Nanobody variants against segregation and condensation protein B

The target is segregation and condensation protein B from Alkaliphilus metalliredigens.

Target sequence: MDKNYIKAAIEAILFAWSDPISSSELSNILDIKVTETKEIMKEMIDEFNFHKRGIQIIQMNDHYQMSTRAEYHEILQKLFEPKQNKGLTQASLETLAIIAYRQPITKTEIESVRGVKCDKAISTLFEKNLIEDRGRLEKTGRPILFGTTLHFLKNFGLKSLEDLPKITEIDQANEEELIKDIYNQQLKGR

Starting nanobody, numbered sequentially rather than by an antibody scheme: EVQLVESGGGLVQPGGSLTLSCAASGSIFEIISMAWYRQAPGKKRELVAEIFVNGRTNYMDSVKGRFTISRDNAKNSVYLQMNSLRAEDTAVYYCAARKVGEVRTLYSHWGQGTLVTVSS

Predicted structure:
Amino acid sequence: MDKNYIKAAIEAILFAWSDPISSSELSNILDIKVTETKEIMKEMIDEFNFHKRGIQIIQMNDHYQMSTRAEYHEILQKLFEPKQNKGLTQASLETLAIIAYRQPITKTEIESVRGVKCDKAISTLFEKNLIEDRGRLEKTGRPILFGTTLHFLKNFGLKSLEDLPKITEIDQANEEELIKDIYNQQLKGR
Amino acid sequence: EVQLVESGGGLVQPGGSLTLSCAASGSIFEIISMAWYRQAPGKKRELVAEIFVNGRTNYMDSVKGRFTISRDNAKNSVYLQMNSLRAEDTAVYYCAARKVGEVRTLYSHWGQGTLVTVSS
């Protein structure tokens, strides 16, 4: 296949497909090698960044998604504010911070850290697709393990979990504050 | 409490192979991930490989394709198969474990370490 055709096809796929899509999925659709897909995606990301259009291609782990550029978020906020852009509650942010920094983690361990029940917060985070089921811990009761999703990375403007502000043993109590700062910045930038 | 005991270190020639073993005992049912770290003389301790309870693995770039981490749940043991060893792989290798609820990047349970020397 001609490389220009492949790039146009990827652009159409990313435009039409609202969820992040992996290099493997793109490779299967286009019937090309994963290594070739990754090279083409790197070129496309650079091309979109060079031309400074209103849209860009973002990478989250091995997934790609078309998105608007950050410098236009103030204008876009006028379009979306405030009817669709409700923030997370304090309880949900606290729960999300614990999951983000301590995943995979069980409900019992989240509650141990928070000191309160978190059923409603967990339900809200699932509803917003910010956390997911990561299997089960092999102990009595086989409790569910929770972790953050790719959608969490998108909403917080992170390329991977390694982009989270680092936390040391001394700073463990600050994890909620770090997540709040990132989340509030992303709400302003939407 | 978790106790970790490493074995399998030693002297090996460049290009050779070693398998490191780490046996876990104590409160092992809460372990969510195990890892191998290494520390060369005068350098900071660095993550080499890690394996999660769901089987997912992560490797540092310089060991990808040469090292393989694996877990035997029946023996509560983690292994590091090291192939195509180079002089730069010379270090004390430490086994580490993280229990559910601990911060994901701060391993708190460590073995004593086992020395791997790669030299002709």
């Amino acid at each position: 296949m001609d490389k220009n055709y492949i790039k146009a096809a990827i652009e159409a796929i990313l435009f039409a497909w609202s969820d992040p899509i992996s290099s493997s999925e793109l490779s299967n659709i286009l019937d090309i090698k994963v290594t070739e897909t990754k090279e083409i995606m790197k070129e496309m990301i650079d091309e979109f960044n060079f031309h400074k259009r209103g849209i860009q291609i973002i990478q989250m782990n091995d997934h790609y998604q078309m998105s608007t550029r950050a410098e236009y978020h103030e204008i876009l906020q006028k379009l979306f504010e405030p009817k669709q852009n409700k923030g997370l509650t304090q309880a949900s942010l606290e729960t999300l911070a614990i999951i983000a920094y301590r995943q995979p983690i069980t409900k019992t361990e989240i509650e141990s850290v928070r000191g309160v029940k978190c059923d409603k917060a967990i339900s809200t985070l699932f509803e917003k697709n910010l956390i997911e089921d990561r299997g089960r811990l092999e102990k009595t009761g086989r409790p569910i393990l929770f972790g953050t999703t790719l959608h969490f990375l998108k909403n917080f403007g992170l390329k991977s979990l390694e982009d989270l502000p680092k936390i040391t043993e001394i700073d463990q109590a600050n994890e909620e504050e770090l997540i709040k700062d990132i989340y509030n910045q992303q709400l302003k930038g939407r | 409490e978790v106790q970790l005991v490493e074995s399998g270190g030693g002297l090996v020639q460049p290009g050779g192979s070693l398998t490191l073993s780490c046996a876990a005992s104590g409160s092992i049912f809460e372990i969510i991930s195990m890892a191998w770290y290494r520390q060369a003389p005068g350098k900071k301790r660095e993550l080499v490989a890690e394996i999660f309870v769901n089987g997912r693995t992560n490797y540092m770039d310089s060991v990808k394709g040469r090292f393989t981490i694996s877990r035997d749940n029946a023996k509560n043991s983690v292994y590091l198969q090291m192939n195509s060893l180079r002089a730069e792989d010379t270090a004390v290798y430490y086994c580490a474990a993280r229990k559910v609820g601990e911060v994901r990047t701060l391993y708190s349970h460590w073995g004593q370490g086992t020395l791997v020397t790669v030299s002709s």

All structures and binding outcomes here are computed predictions, not measurements.

1. Problem: The starting nanobody is the first template, the design to which replacements are made. What does E102W/L106N in CDR3 do? Solution: Predicted binding is reduced. In the template, L106 rests against target T168 and E169, while E102 only grazes target R102. The variant has no reliable pose, and either the lost leucine packing or the exchange of an acid for a bulky ring could be responsible.

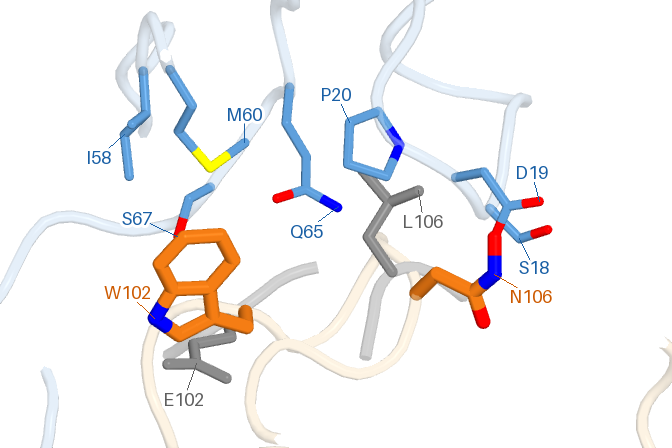
E102W/L106N with the old binder overlaid on the new pose, showing old side chains in gray, new ones in orange and target residues, including S18, D19 and M60, in blue. These views use one predicted model apiece and draw its polar contacts as dashes; the discussion ignores those that don't recur across predictions.

2. Problem: How does V100K in CDR3 compare with the template? Solution: Predicted affinity is lower. V100 sits against target I105 and E109. Lysine might seem a partner for that glutamate, but the variant cannot be placed with confidence, suggesting that a compact nonpolar side chain suits the site better.

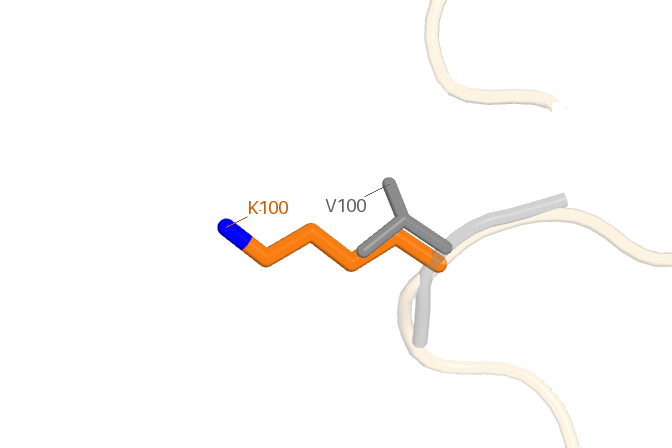
V100K, with the old binder overlaid on the new pose.

3. Problem: What follows from E30Q in CDR1? Solution: The modelled interaction gets weaker. E30 forms a salt bridge with target K139, and glutamine keeps its size without its charge. No dependable pose emerges, but so small a change points to the negative charge as useful.

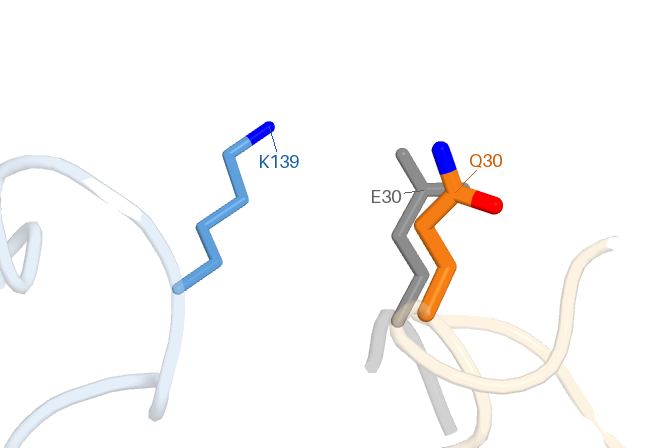
E30Q, shown with target K139.

4. Problem: I32H/G101N/E102Q alters CDR1 and CDR3. What is the effect? Solution: The combination is predicted to diminish binding. I32 lies against target P104 and L145, and the G101 backbone hydrogen-bonds to target R102, which E102 brushes. Histidine may be too polar for the first site, or asparagine may distort the loop, but the pose is uncertain and no replacement is isolated.

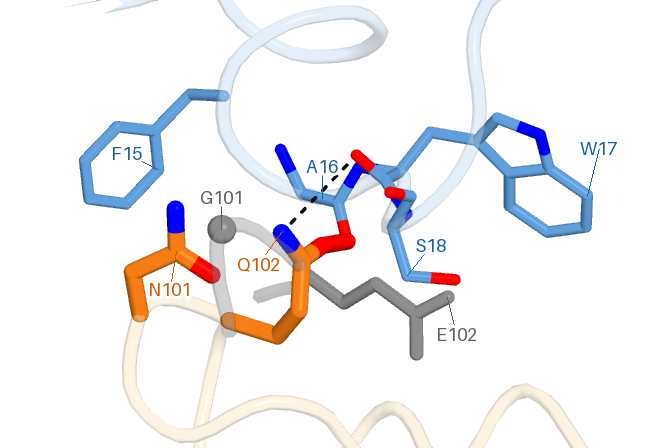
G101N/E102Q with target F15, A16, W17 and S18, the old binder overlaid on the new pose.

5. Problem: How does I32V/V100P, in CDR1 and CDR3, fare? Solution: Predicted binding is reduced. Both positions supply packing, I32 with target P104 and L145, and V100 with target I105 and E109. The new residues are still nonpolar, but without a reliable pose this trial cannot separate the shorter side chain from proline's backbone restriction.

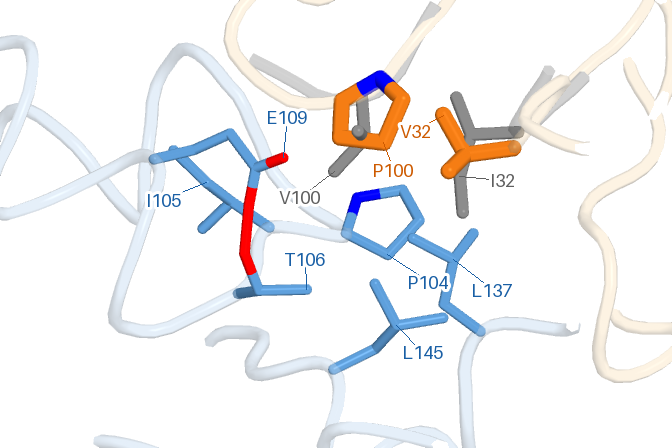
I32V/V100P, with target residues including P104, I105, E109 and L145.

6. Problem: What does V100P do alone? Solution: It lowers predicted affinity, so it needs no help from I32V to do harm. The pose is again unresolved. Proline lacks a backbone NH and constrains the chain, which may keep CDR3 from settling against target I105 and E109.

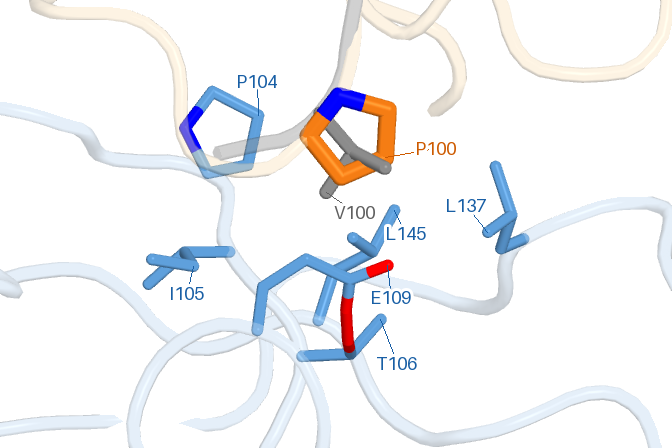
V100P, with target residues including I105, T106 and E109.

7. Problem: What happens with V103L in CDR3? Solution: Predicted binding is improved, and this variant becomes the template. V103 contacts target R102 and Q172, and leucine keeps both while also reaching target Y101 and I167. Its extra length probably lets it cover aromatic and aliphatic surface beyond the reach of valine.

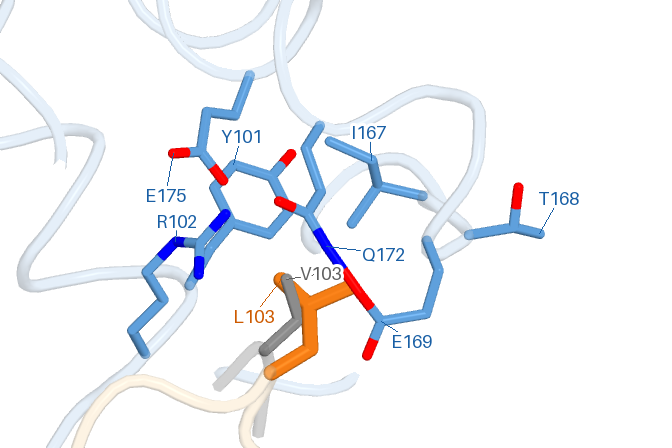
V103L, with target residues including Y101, R102, I167 and Q172.

8. Problem: E30D/T105D puts aspartates in CDR1 and CDR3. What results? Solution: Predicted affinity is slightly higher, and both replacements join the template. D30 stays negative but gives up the salt bridge to target K139 and only skims target L137. T105 has no consistent contact, whereas D105 lightly meets target K166. Attraction to that lysine may help, though these faint contacts do not clearly explain the gain.

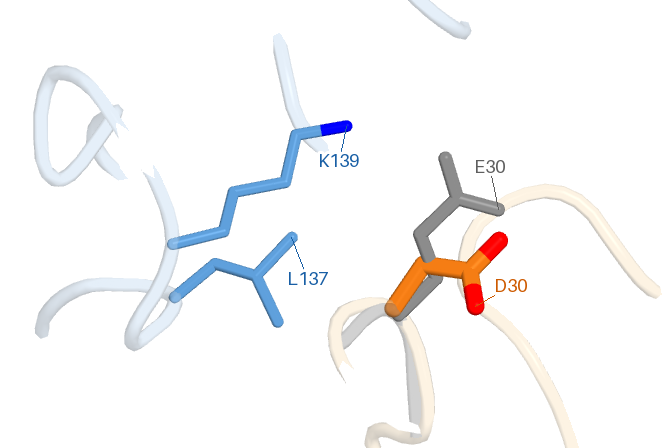
E30D, shown with target L137 and K139.

9. Problem: What is the effect of E102I in CDR3? Solution: The modelled interaction gets much weaker. E102 makes only marginal contact with target R102, yet the isoleucine variant has no trustworthy pose. The contacts do not explain so large a loss. Glutamate may offer longer-range attraction or support the loop's shape.

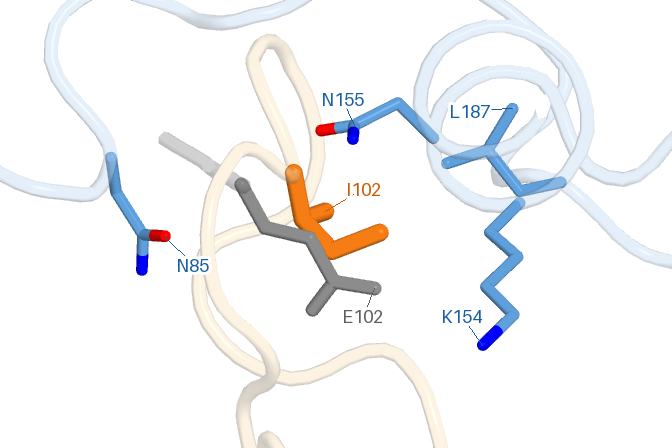
E102I with target N85, K154, N155 and L187, the old binder overlaid on the new pose.

10. Problem: How does I31M/L103E/D105Q, spanning CDR1 and CDR3, compare? Solution: Predicted binding is greatly reduced. In the template, L103 presses against target Y101 and R102, while I31 and D105 merely brush target L137 and K166, respectively. Charging a hydrophobic packing position is a plausible cause, but the pose is uncertain and the other replacements may contribute.

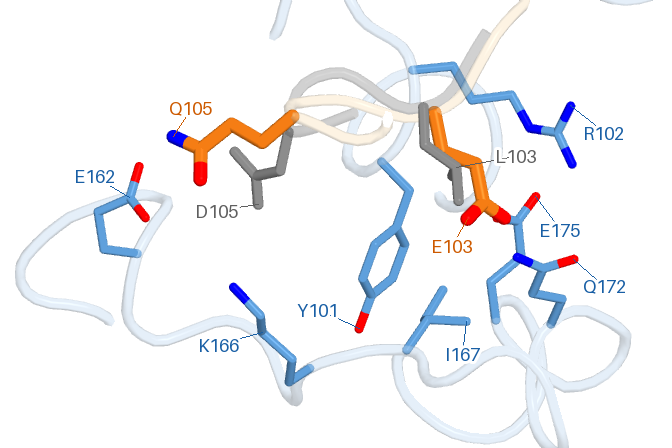
L103E/D105Q, with target residues including Y101, R102 and K166.

11. Problem: What does R104P/L106D in CDR3 do? Solution: Predicted affinity is far lower. R104 makes a main-chain hydrogen bond with the backbone of target Y101, lies along target Y101 and L161, and hydrogen-bonds to the latter's backbone. L106 has no persistent contact in this template. The variant cannot be placed reliably. Proline, lacking both the long side chain and the backbone NH, is the likelier cause, although it is not tested alone.

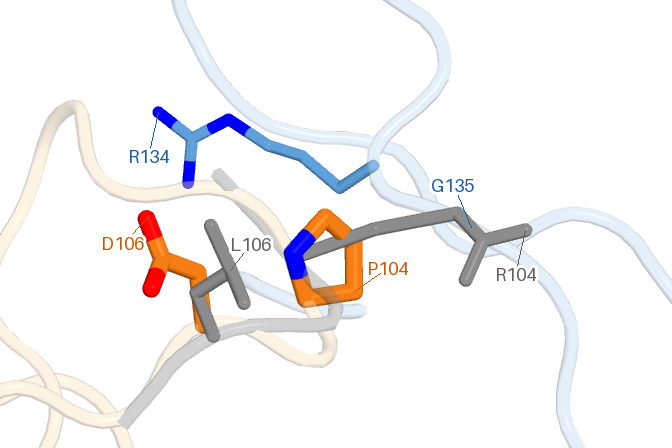
R104P/L106D with target R134 and G135, the old binder overlaid on the new pose.

12. Problem: What comes of F29G/R104I, in CDR1 and CDR3? Solution: The pair is predicted to diminish binding sharply. F29 only skirts target L137, E138 and K139, while R104 engages target Y101 and L161 closely. Isoleucine retains a backbone NH, yet no convincing pose results. Arginine's reach and polar tip may therefore matter, though F29G could share the responsibility.

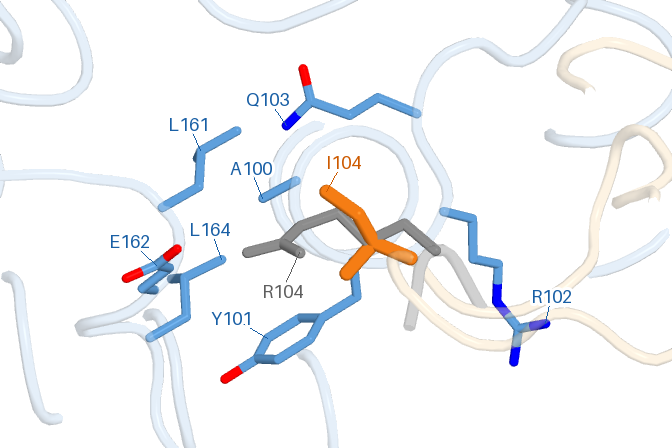
R104I, with target residues including Y101, L161 and E162.

13. Problem: How does D30N/I32N/L103E, in the same two loops, fare? Solution: The modelled interaction becomes far weaker. D30, in light contact with target L137, loses its charge. Polar groups also replace the nonpolar side chains that meet target P104 and L145 (I32) and target Y101 and R102 (L103). Burying such groups is costly, but the pose is unresolved and their separate effects are unknown.

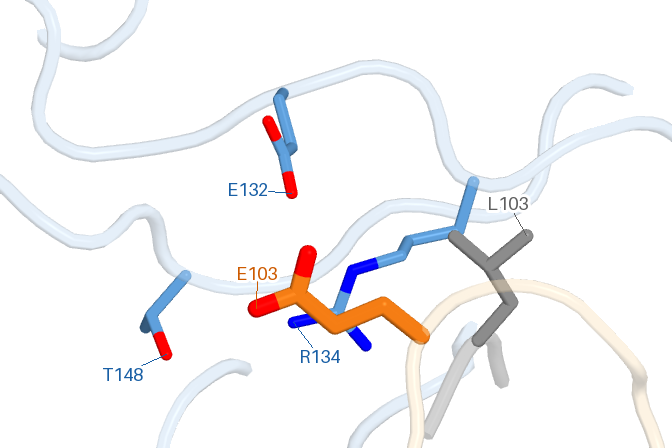
L103E with target E132, R134 and T148, the old binder overlaid on the new pose.

14. Problem: F29G/I32V/N58Y alters CDR1 and CDR2. What is the effect? Solution: The combination is predicted to boost binding and becomes the template. G29 skirts target L137, E138 and K139 as phenylalanine does, V32 keeps the packing with target P104 and L145, and neither residue at position 58 makes a lasting contact. Elsewhere, D30 gains a salt bridge with target K139, and R56 settles against target R134. The benefit may thus come from a shift in how the loops sit, with no single replacement earning the credit. F29G and I32V are tolerated here, which suggests that their partners drive the losses in trials 12 and 5.

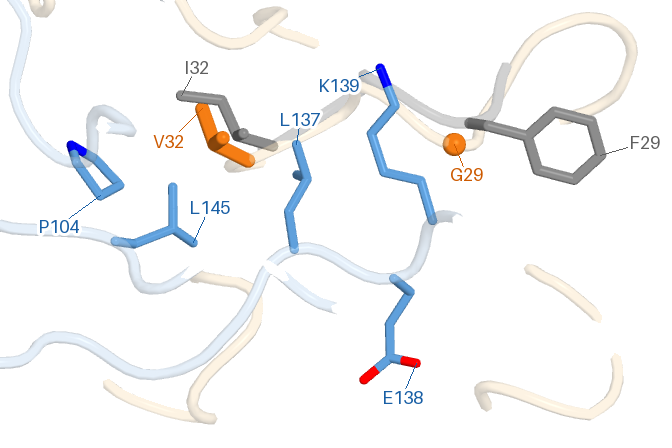
F29G/I32V, shown with target P104, L137, E138, K139 and L145.

15. Problem: What happens with G101K in CDR3? Solution: Predicted affinity is much lower. Lysine keeps the backbone hydrogen bond to target R102, adds packing with target E109 and V113, and hydrogen-bonds to target S112. R98 gains a hydrogen bond to the backbone of target R102, while R104 trades its packing with target Y101 for target Q103. The added contacts do not explain the loss. Disturbing R104 or giving up glycine's flexibility may outweigh them.

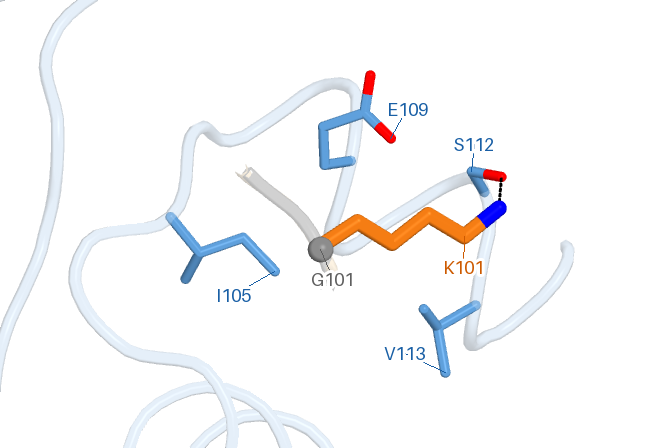
G101K, shown with target I105, E109, S112 and V113.

16. Problem: How does F52I in CDR2 compare with the template? Solution: Predicted binding is reduced. F52 rests against target P104, which isoleucine scarcely reaches. V32 also loses its packing with target L145 and R104 its salt bridge with target E162, although R98 gains a hydrogen bond to the backbone of target R102. A flat aromatic face probably suits the proline ring better and helps seat the other loops.

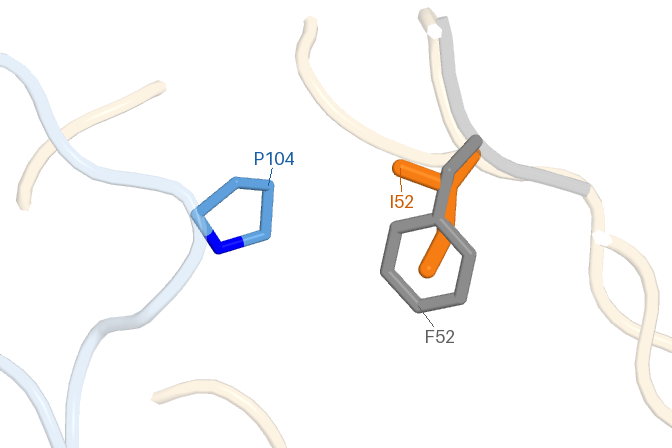
F52I, shown with target P104.

17. Problem: What does V32N in CDR1 do? Solution: The modelled interaction gets much weaker. V32 fits against target P104 and L145, and the asparagine variant has no dependable pose. The two residues are similar in size, so polarity is the likely problem, as those target side chains offer an amide no hydrogen-bond partner.

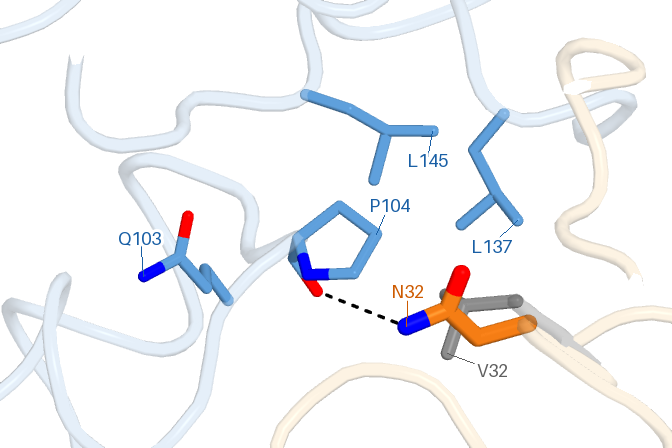
V32N, shown with target Q103, P104, L137 and L145.

The best design overall is the template from trial 14, which carries F29G/E30D/I32V/N58Y/V103L/T105D. Its predicted binding is greatly improved over the start, and its interface is modelled with moderate confidence.

Final sequence: EVQLVESGGGLVQPGGSLTLSCAASGSIGDIVSMAWYRQAPGKKRELVAEIFVNGRTYYMDSVKGRFTISRDNAKNSVYLQMNSLRAEDTAVYYCAARKVGELRDLYSHWGQGTLVTVSS

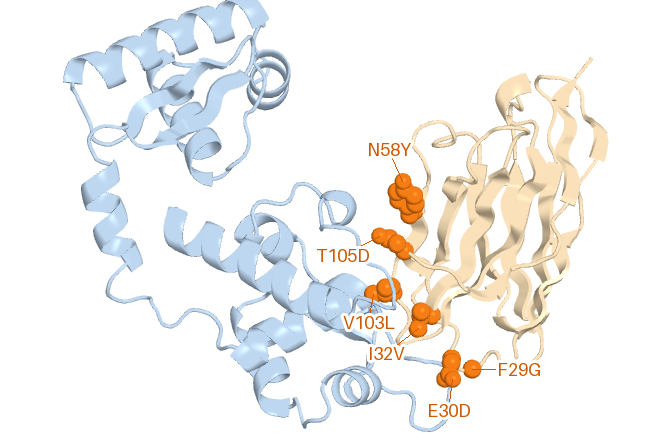
The final complex, with the target in pale blue, the binder in pale orange and side chains that differ from the start as orange spheres.

Against this target, the predictions favor well-fitted nonpolar side chains at the packing positions. These are valine or isoleucine at binder position 32 for target P104 and L145, phenylalanine at 52 for target P104, valine at 100 for target I105, E109 and L137, and leucine at 103 for target Y101, R102 and I167 to E169.

They also favor keeping the polar contacts. In CDR3, R98, G101 and R104 make hydrogen bonds involving backbone atoms with target Q103, R102 and Y101, respectively, and R104 also pairs with target E162. Aspartates at 30 and 105 form salt bridges with target K139 and K166, though neither is tested alone. N54 and R56 contact target R134 but are never varied, so the cost of the neighboring positive charges is unknown.

The predictions disfavor polar or charged residues at the packing positions, proline at binder position 100 and probably 104, and a large side chain at 101, even one that adds contacts. Glutamate is best kept at 102, since every variant that replaces it has lower predicted affinity, despite how little it touches the target.